The binder covers a surface of a cytochrome c domain-containing protein from Alphaproteobacteria where loops and helices meet. The loops offer prolines and other nonpolar side chains, a short helical stretch and the loop after it present histidines, and a helix near the C-terminus carries arginines. No experiment stands behind what follows: the structures and all effects on binding are computed.

Target sequence: MPEAFDVAQGEDLYIENCAACHGANLEGQPDWRSPGPNGVLPAPPHDETGHTWHHRDGVLFDYTKLGGDATLALQGVVFQSGMPGFGDQLSDAEIWNIIAYIKSTWPERQRAVQAERSAAQRQREGN

The starting binder, a 77-residue minibinder with four helices: NRLEIMLKSQKEIKKILKKNPKLAKLLEATLERFAADPDFTANDFFDIMTKAFSKVSGISAENLREGLIYFLAIYMQ

Folding the sequences together gives this model.
């Protein structure tokens, strides 16, 4: 994650690009843990009740940029995801600003856990 | 046909988890490790979980994997 980001732009971009599926209050869709009739998962929460805060910065960025299908394919998993990639519509900086906004809504505990996981990955890559 | 297998297996896995709290704890712990450990792969998750579910069900390892994709995907989102 870059050292400088714009949370206010991130909020505007979240509302414009993400909120229709993930909710204006980051609450996600009903029954998000169950596939719909077409086998596609509903959009999960991005607040503390979901799993977004469990993931390292690089994972959050790649998922947003590439989308669900491509991200899972990097792990050798073939799965039709309902999450599109935003790499063709948003710059890397804009994607980071969305992520920064989402993080700004989390309670301190969730922010700290996620930050620790991101820092551990950076330290591992530094060696 | 693949979609039908995935949905059926996912439903059967949910039924097994309701009846087996130790297996539900293992699933949660294994997903957490997938999120936390960059060296832990999706294949590692599938290997651990298919072996564990095979001990308590007659579902094939192949069909277990298809249903377990949903649990991995839910966690990734």
């Amino acid at each position: 994650m870059p050292e400088a980001f714009d949370v206010a732009q991130g909020e505007d971009l979240y509302i414009e690009n993400c909120a229709a599926c993930h909710g204006a209050n980051l609450e996600g869709q009903p029954d998000w843990r169950s596939p719909g009739p077409n086998g596609v998962l509903p959009a999960p929460p991005h607040d503390e009740t979901g799993h977004t805060w469990h993931h390292r910065d690089g994972v959050l960025f790649d998922y947003t940029k590439l989308g669900g299908d491509a991200t899972l394919a990097l792990q050798g998993v073939v799965f039709q995801s309902g999450m599109p990639g935003f790499g063709d519509q948003l710059s890397d900086a804009e994607i980071w600003n969305i992520i920064a906004y989402i993080k700004s809504t989390w309670p301190e505990r969730q922010r700290a856990v996620q930050a620790e996981r991101s820092a551990a990955q950076r330290q591992r890559e530094g060696n | 046909n693949r979609l039908e297998i995935m949905l059926k297996s996912q439903k059967e896995i949910k039924k097994i988890l309701k009846k087996n709290p130790k297996l539900a704890k293992l699933l949660e712990a294994t997903l957490e490790r997938f999120a936390a450990d960059p060296d832990f792969t999706a294949n590692d998750f599938f290997d651990i979980m298919t072996k564990a579910f095979s001990k308590v069900s007659g579902i094939s390892a192949e069909n277990l994997r298809e249903g377990l994709i949903y649990f991995l995907a839910i966690y990734m989102q």

Every mutation is made in the binder, and each mutant is compared with the baseline, the best design up to that point.

What happens on changing leucine 7 to histidine in the first helix? Computed binding goes down. Leucine rests against the target's Pro35, whereas histidine finds no lasting partner, and binder Tyr70 loses its hydrogen bond to the target's Gly39 backbone. A proline ring probably suits a nonpolar neighbor better.

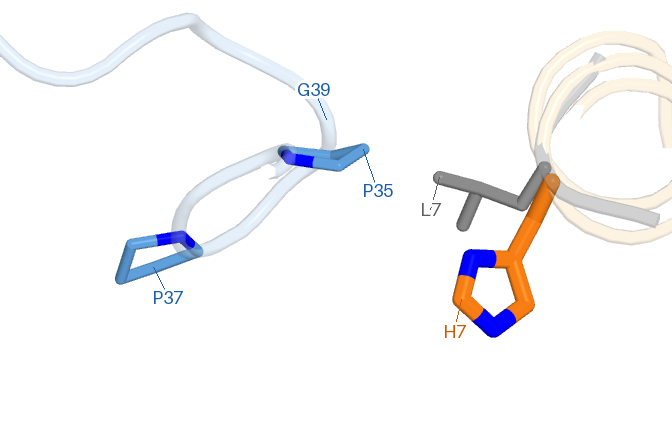
Leucine 7 to histidine near target Pro35, Pro37 and Gly39, with the old side chain gray, the new one orange and target residues blue. Dashes in these pictures mark polar contacts in a single prediction; the text counts only contacts that most of the models share.

How about alanine 73 to valine with tyrosine 75 to phenylalanine, both in the fourth helix? This mutant outperforms in silico and becomes the baseline. Alanine reaches only target Phe79, while the branched valine also meets target Leu41 and Leu72, plausibly filling a hydrophobic gap. Phenylalanine gives up tyrosine's hydrogen bond to target His54 but stays against His51, His54 and His55. This comparison cannot divide the credit.

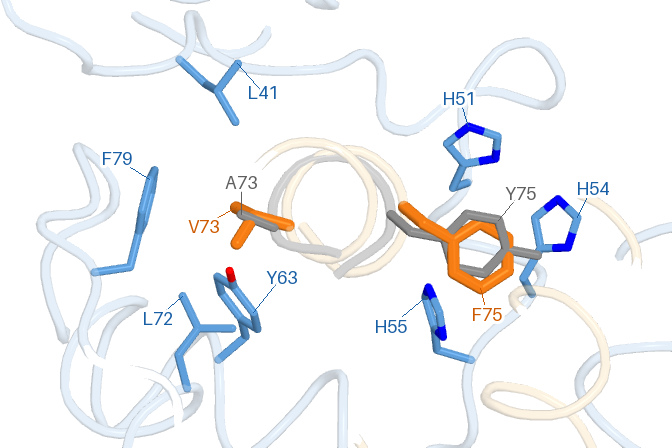
Alanine 73 to valine and tyrosine 75 to phenylalanine amid target Leu41, His51, His54, His55, Leu72 and Phe79.

In the same helix, what comes of leucine 72 to alanine and isoleucine 74 to methionine? The pair is predicted to destabilize the complex. Leucine only grazes target Val77, and alanine loses even that. Methionine keeps isoleucine's contact with target Arg33 but trades Leu41 for Trp32 and His51. Either loss of nonpolar contact could be responsible.

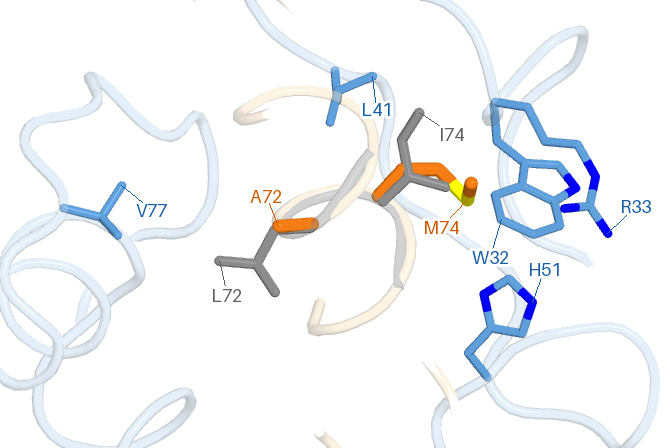
Leucine 72 to alanine and isoleucine 74 to methionine near target Trp32, Arg33, Leu41, His51 and Val77.

What if we combine leucine 72 to phenylalanine with valine 73 to alanine? Computed binding holds about level, and the baseline stays. The ring spreads over the target's Leu72, Gln75 and Val77, well beyond leucine's reach, while alanine gives up target Leu41 and Leu72. A gain and a loss may be cancelling.

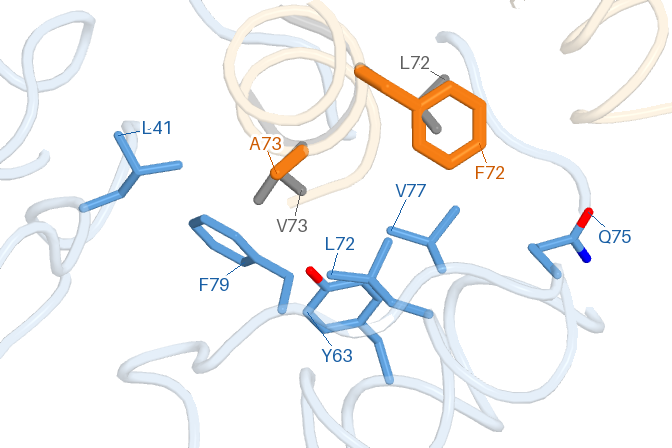
Leucine 72 to phenylalanine and valine 73 to alanine among target Leu41, Leu72, Gln75, Val77 and Phe79.

Where do phenylalanine 46 to leucine, in the third helix, and isoleucine 74 to asparagine take us? Computed binding goes down sharply. Leucine hardly reaches target Val77, which the ring had covered. Asparagine hydrogen-bonds to the backbone of target Trp32 but abandons Arg33 and Leu41. The new polar bond apparently cannot repay the hydrophobic contact lost across both sites.

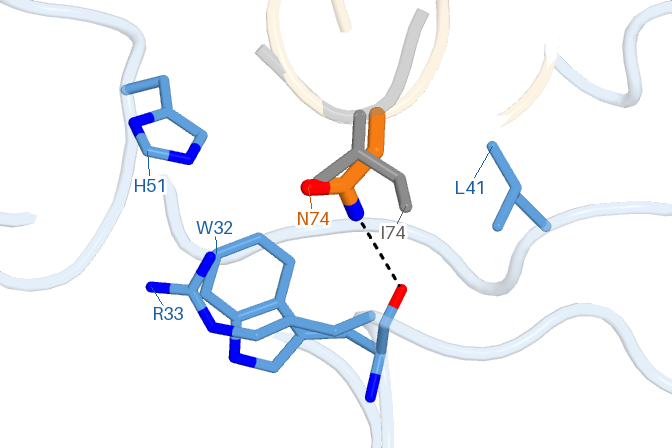
Isoleucine 74 to asparagine beside target Trp32, Arg33, Leu41 and His51.

What is the effect of glutamate 32 to tyrosine, in the second helix, with isoleucine 69 to tryptophan, in the fourth? The mutant underperforms badly in silico. Glutamate had a hydrogen bond to target His54 and a salt bridge to Arg117, and isoleucine lay against target Val77 and Phe79. The mutant cannot be placed reliably on the target, so its contacts offer no explanation; lost charge and excess bulk are both suspects.

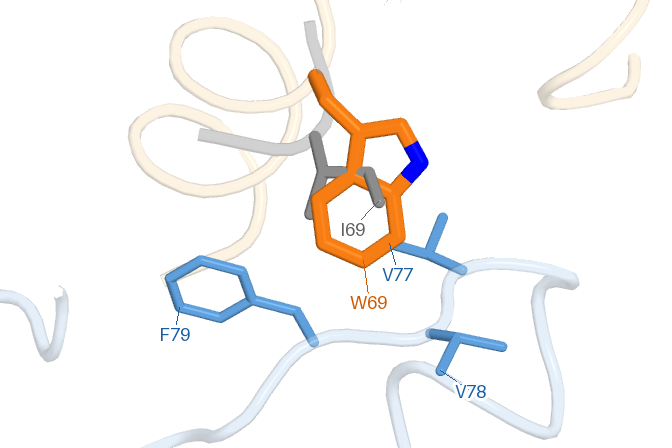
Isoleucine 69 to tryptophan near target Val77, Val78 and Phe79.

How does phenylalanine 75 to threonine fare? It is predicted to destabilize the complex. The backbone hydrogen bond to target His55 survives, but the small side chain no longer lies against His51, His54 and His55. Since tyrosine and phenylalanine both do, these flat histidines seem to favor an aromatic partner.

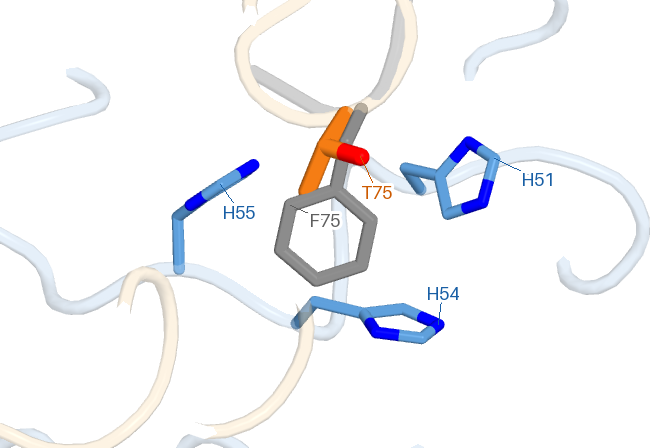
Phenylalanine 75 to threonine facing target His51, His54 and His55.

And if phenylalanine 75 to threonine comes with threonine 41 to histidine, in the loop before the third helix? Computed binding goes down here too. Both residues at position 41 merely brush target Gln75, while binder Thr75 again keeps only its backbone bond to target His55. The missing ring is the likely cause, since that mutation is costly alone.

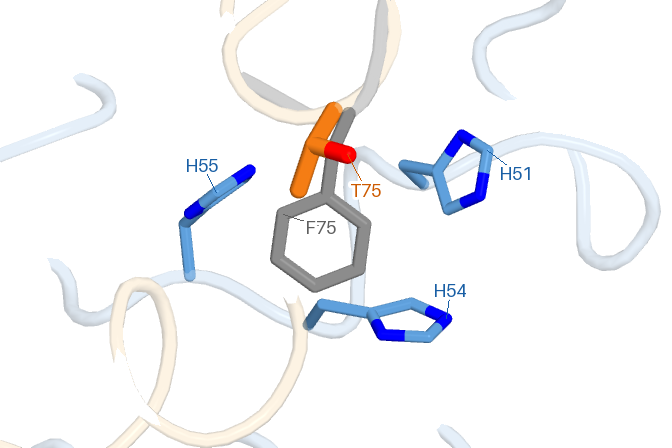
Phenylalanine 75 to threonine with the target's His51, His54 and His55.

At opposite ends of the chain, what do leucine 7 to methionine and glutamine 77 to arginine do? Together they are predicted to destabilize the complex severely. Methionine leaves target Pro35 for Gly39, and binder Leu3 comes away from target Asn38. Arginine retains glutamine's contacts with target Leu41, Pro42, Pro44 and Tyr63, adding a hydrogen bond to the Leu41 backbone. Leaving Pro35 or burying a charge might hurt, but the contacts do not clearly explain so large a drop.

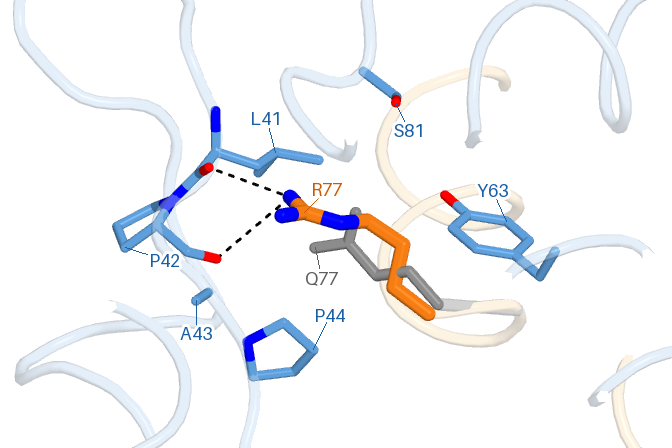
Glutamine 77 to arginine among target Leu41, Pro42, Pro44 and Tyr63.

What about phenylalanine 34 to leucine and alanine 35 to glutamine, neighbors in the second helix? The mutant falls far below the baseline in silico. Leucine loses the ring's contact with target Gln75, and binder Ala42 also lets go of that residue. Glutamine hydrogen-bonds to target His55, but alanine's contact with His54 is gone. The pair may disturb how the second and third helices sit on the target.

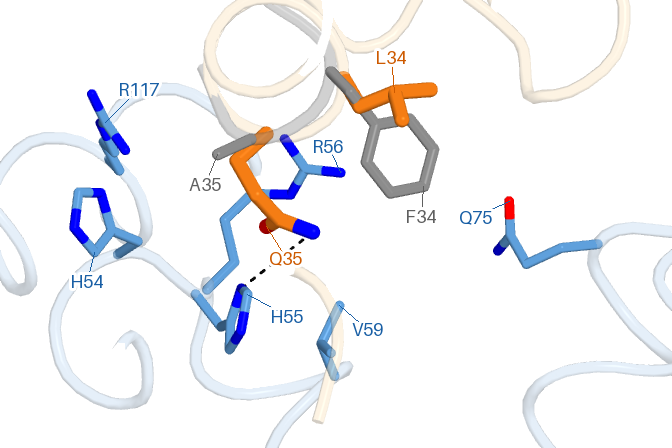
Phenylalanine 34 to leucine and alanine 35 to glutamine near target His54, His55, Arg56 and Gln75.

What does glutamate 32 to isoleucine do alone? Computed binding goes down. Isoleucine can form neither the hydrogen bond to target His54 nor the salt bridge to Arg117, which it only skims. This spot appears to want a carboxylate.

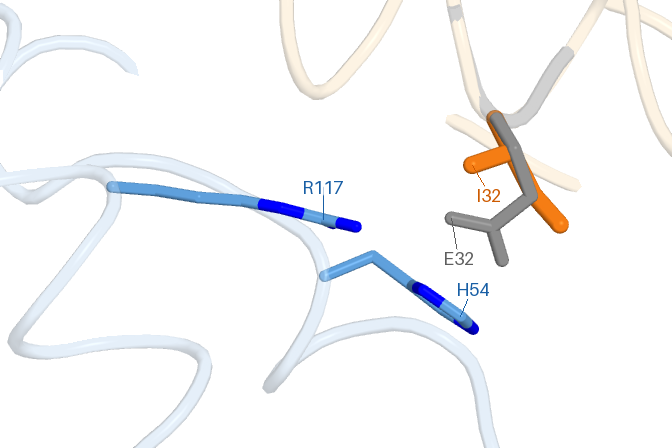
Glutamate 32 to isoleucine beside target His54 and Arg117.

What follows from glutamate 32 to arginine with alanine 42 to methionine, in the third helix? The prediction is a strongly destabilized complex. Arginine loses both of glutamate's bonds and settles on nothing, perhaps repelled by target Arg117. Methionine keeps alanine's hold on target Gln75 and adds target Leu72, though binder Phe34 and Met76 lose those same partners. Charge reversal is a plausible culprit, but crowding may contribute.

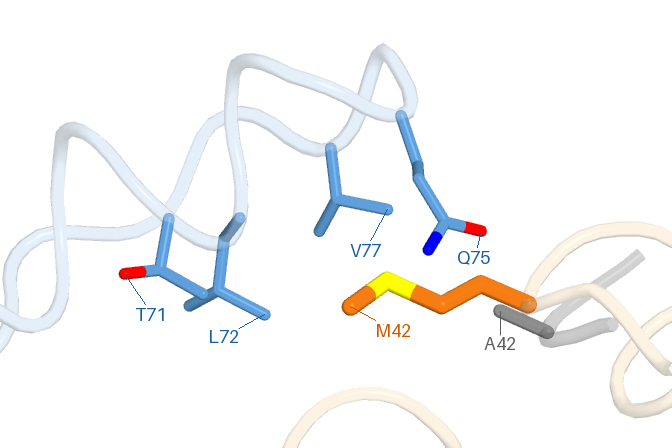
Alanine 42 to methionine near target Thr71, Leu72, Gln75 and Val77.

Further along the second helix, what does alanine 36 to glutamate bring? Computed binding is essentially unchanged, so alanine stays. Glutamate turns a faint touch on target Arg117 into a salt bridge. That arginine already pairs with binder Glu32, and another acid may gain little over staying in water.

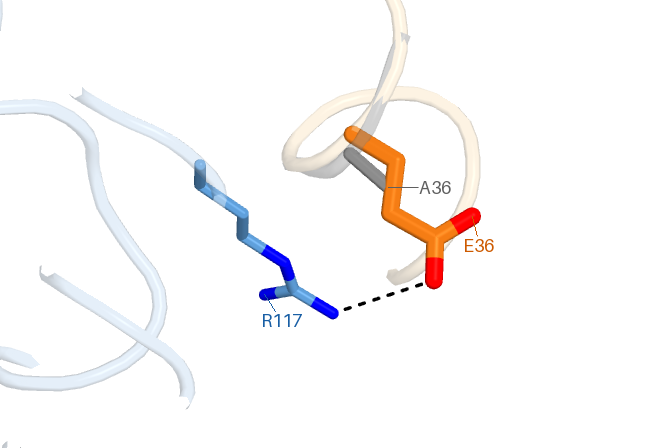
Alanine 36 to glutamate next to target Arg117.

How does the binder respond to methionine 6 to valine and methionine 76 to serine, in the first and fourth helices? Computed binding goes down steeply. Valine falls short of target Phe79, and serine keeps only glancing contact with target Tyr63 and Leu72, where methionine had nestled. Binder Arg2 also loses its hydrogen bond to the target's Val78 backbone. Long, flexible nonpolar side chains suit such aromatic surfaces, though the two losses cannot be separated.

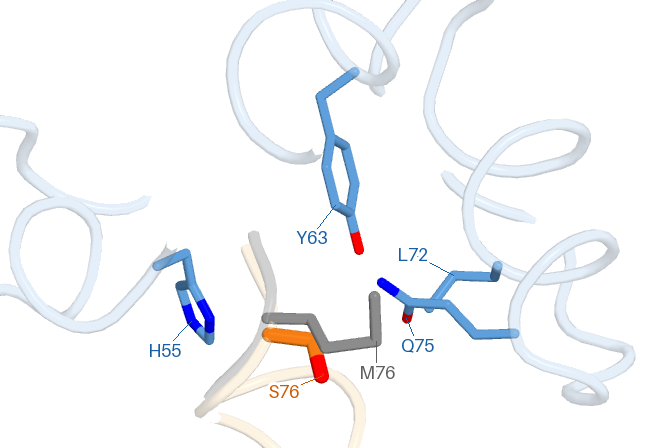
Methionine 76 to serine among target His55, Tyr63, Leu72 and Gln75.

What do we get from alanine 42 to threonine and glutamine 77 to tryptophan? The mutant roughly ties the baseline in silico and is not kept. Threonine stays on target Gln75 and adds Val77. Tryptophan reaches target His22, His46, Leu60 and Met83, but gives up Leu41 and the hydrogen bond to the Pro42 backbone, while binder Phe34 loses target Gln75. The gains may simply offset the losses.

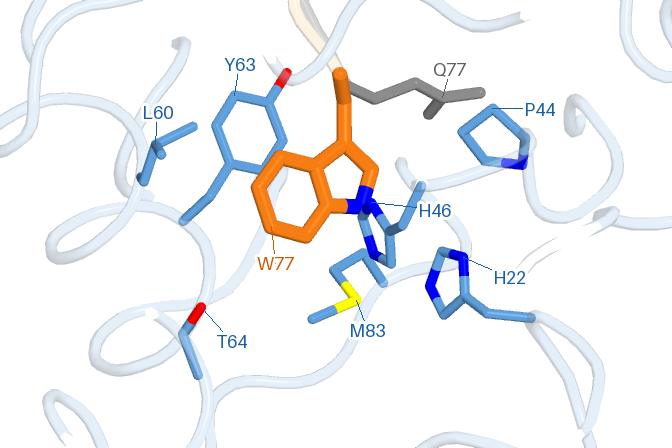
Glutamine 77 to tryptophan amid target His22, Pro44, His46, Leu60, Tyr63 and Met83.

In the loop after the second helix, how does aspartate 39 to tyrosine compare? Computed binding scarcely moves, and aspartate remains. Its salt bridge to target Arg124 gives way to a ring lying against that arginine, and the backbone of binder Pro38 gains a hydrogen bond to it. The two arrangements seem to be worth about the same.

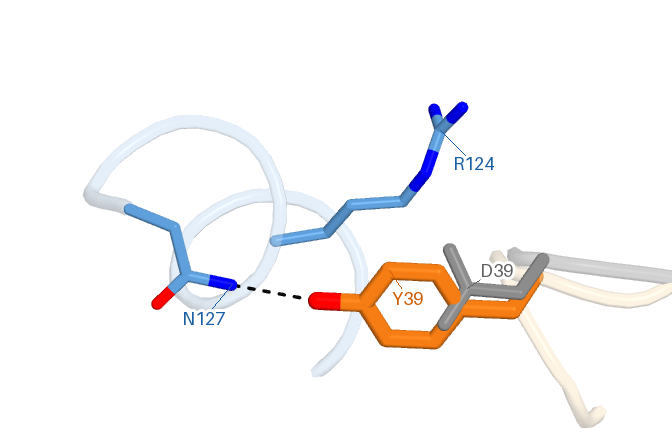
Aspartate 39 to tyrosine near target Arg124 and Asn127.

What does leucine 72 to phenylalanine do by itself? Computed binding goes up, making this the new baseline. Where leucine only skirted target Val77, the ring covers the target's Leu72, Gln75 and Val77, apparently outweighing a lost backbone hydrogen bond from binder Ala42 to target Gln75. The same mutation gave no net gain alongside alanine 73, which suggests that valine there contributes too.

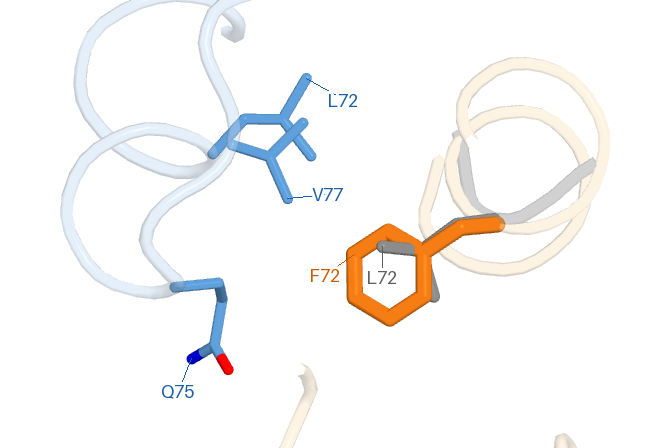
Leucine 72 to phenylalanine facing the target's Leu72, Gln75 and Val77.

What results from glutamine 10 to phenylalanine, in the first helix, with proline 38 to leucine, in the loop after the second? The pair is predicted to stabilize the complex and is carried forward. Phenylalanine meets target Pro35 as glutamine did, but with an aromatic face, a common partner for proline. Leucine keeps the old contacts with target Gln121 and Arg124 and adds Arg56 and Ala120, probably using the nonpolar stems of the long side chains. Either mutation, or both, could supply the gain.

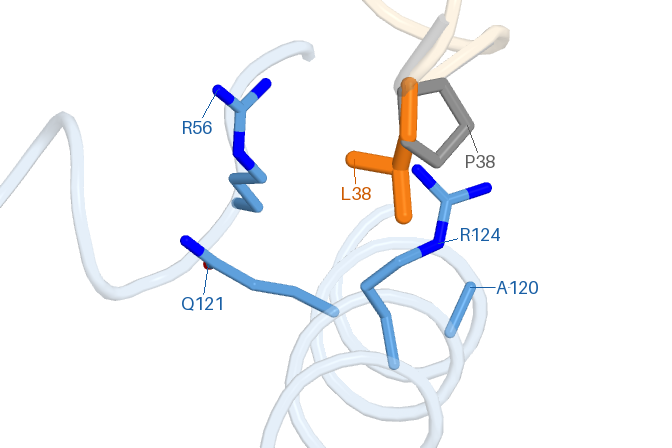
Proline 38 to leucine among target Arg56, Ala120, Gln121 and Arg124.

That mutant is the best design overall, with Phe10, Leu38, Phe72, Val73 and Phe75 replacing the starting residues. It far outperforms the start in silico, and its interface is predicted with confidence.

Final sequence: NRLEIMLKSFKEIKKILKKNPKLAKLLEATLERFAADLDFTANDFFDIMTKAFSKVSGISAENLREGLIYFFVIFMQ

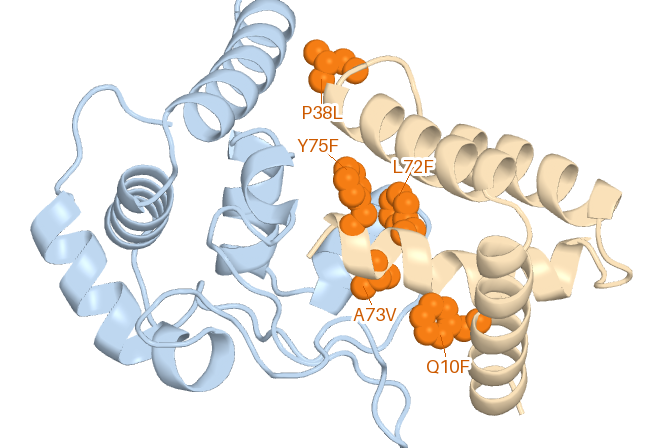
The final complex, with the target pale blue, the binder pale orange and side chains that differ from the start as orange spheres.

So what does this target want? The predictions favor a hydrophobic fourth helix at the center of the interface: phenylalanine at binder position 72 and valine at 73 against the target's Leu41, Leu72, Val77 and Phe79, and an aromatic ring at 75 against its histidines. They also favor glutamate at 32, bonded to target His54 and Arg117, and leucine at 7 on target Pro35. Binder Phe10 and Leu38 are favored as a pair. Binder Met6, Phe34, Ala35, Phe46, Ile69, Ile74 and Met76 look worth keeping, though each was changed only alongside another residue.

The predictions argue against removing or reversing the charge at binder position 32, and against trading nonpolar contacts for small or polar side chains, even when a hydrogen bond comes in return. An extra salt bridge at 36, a ring at 39, or tryptophan at 77 with threonine at 42 brings no clear computed benefit.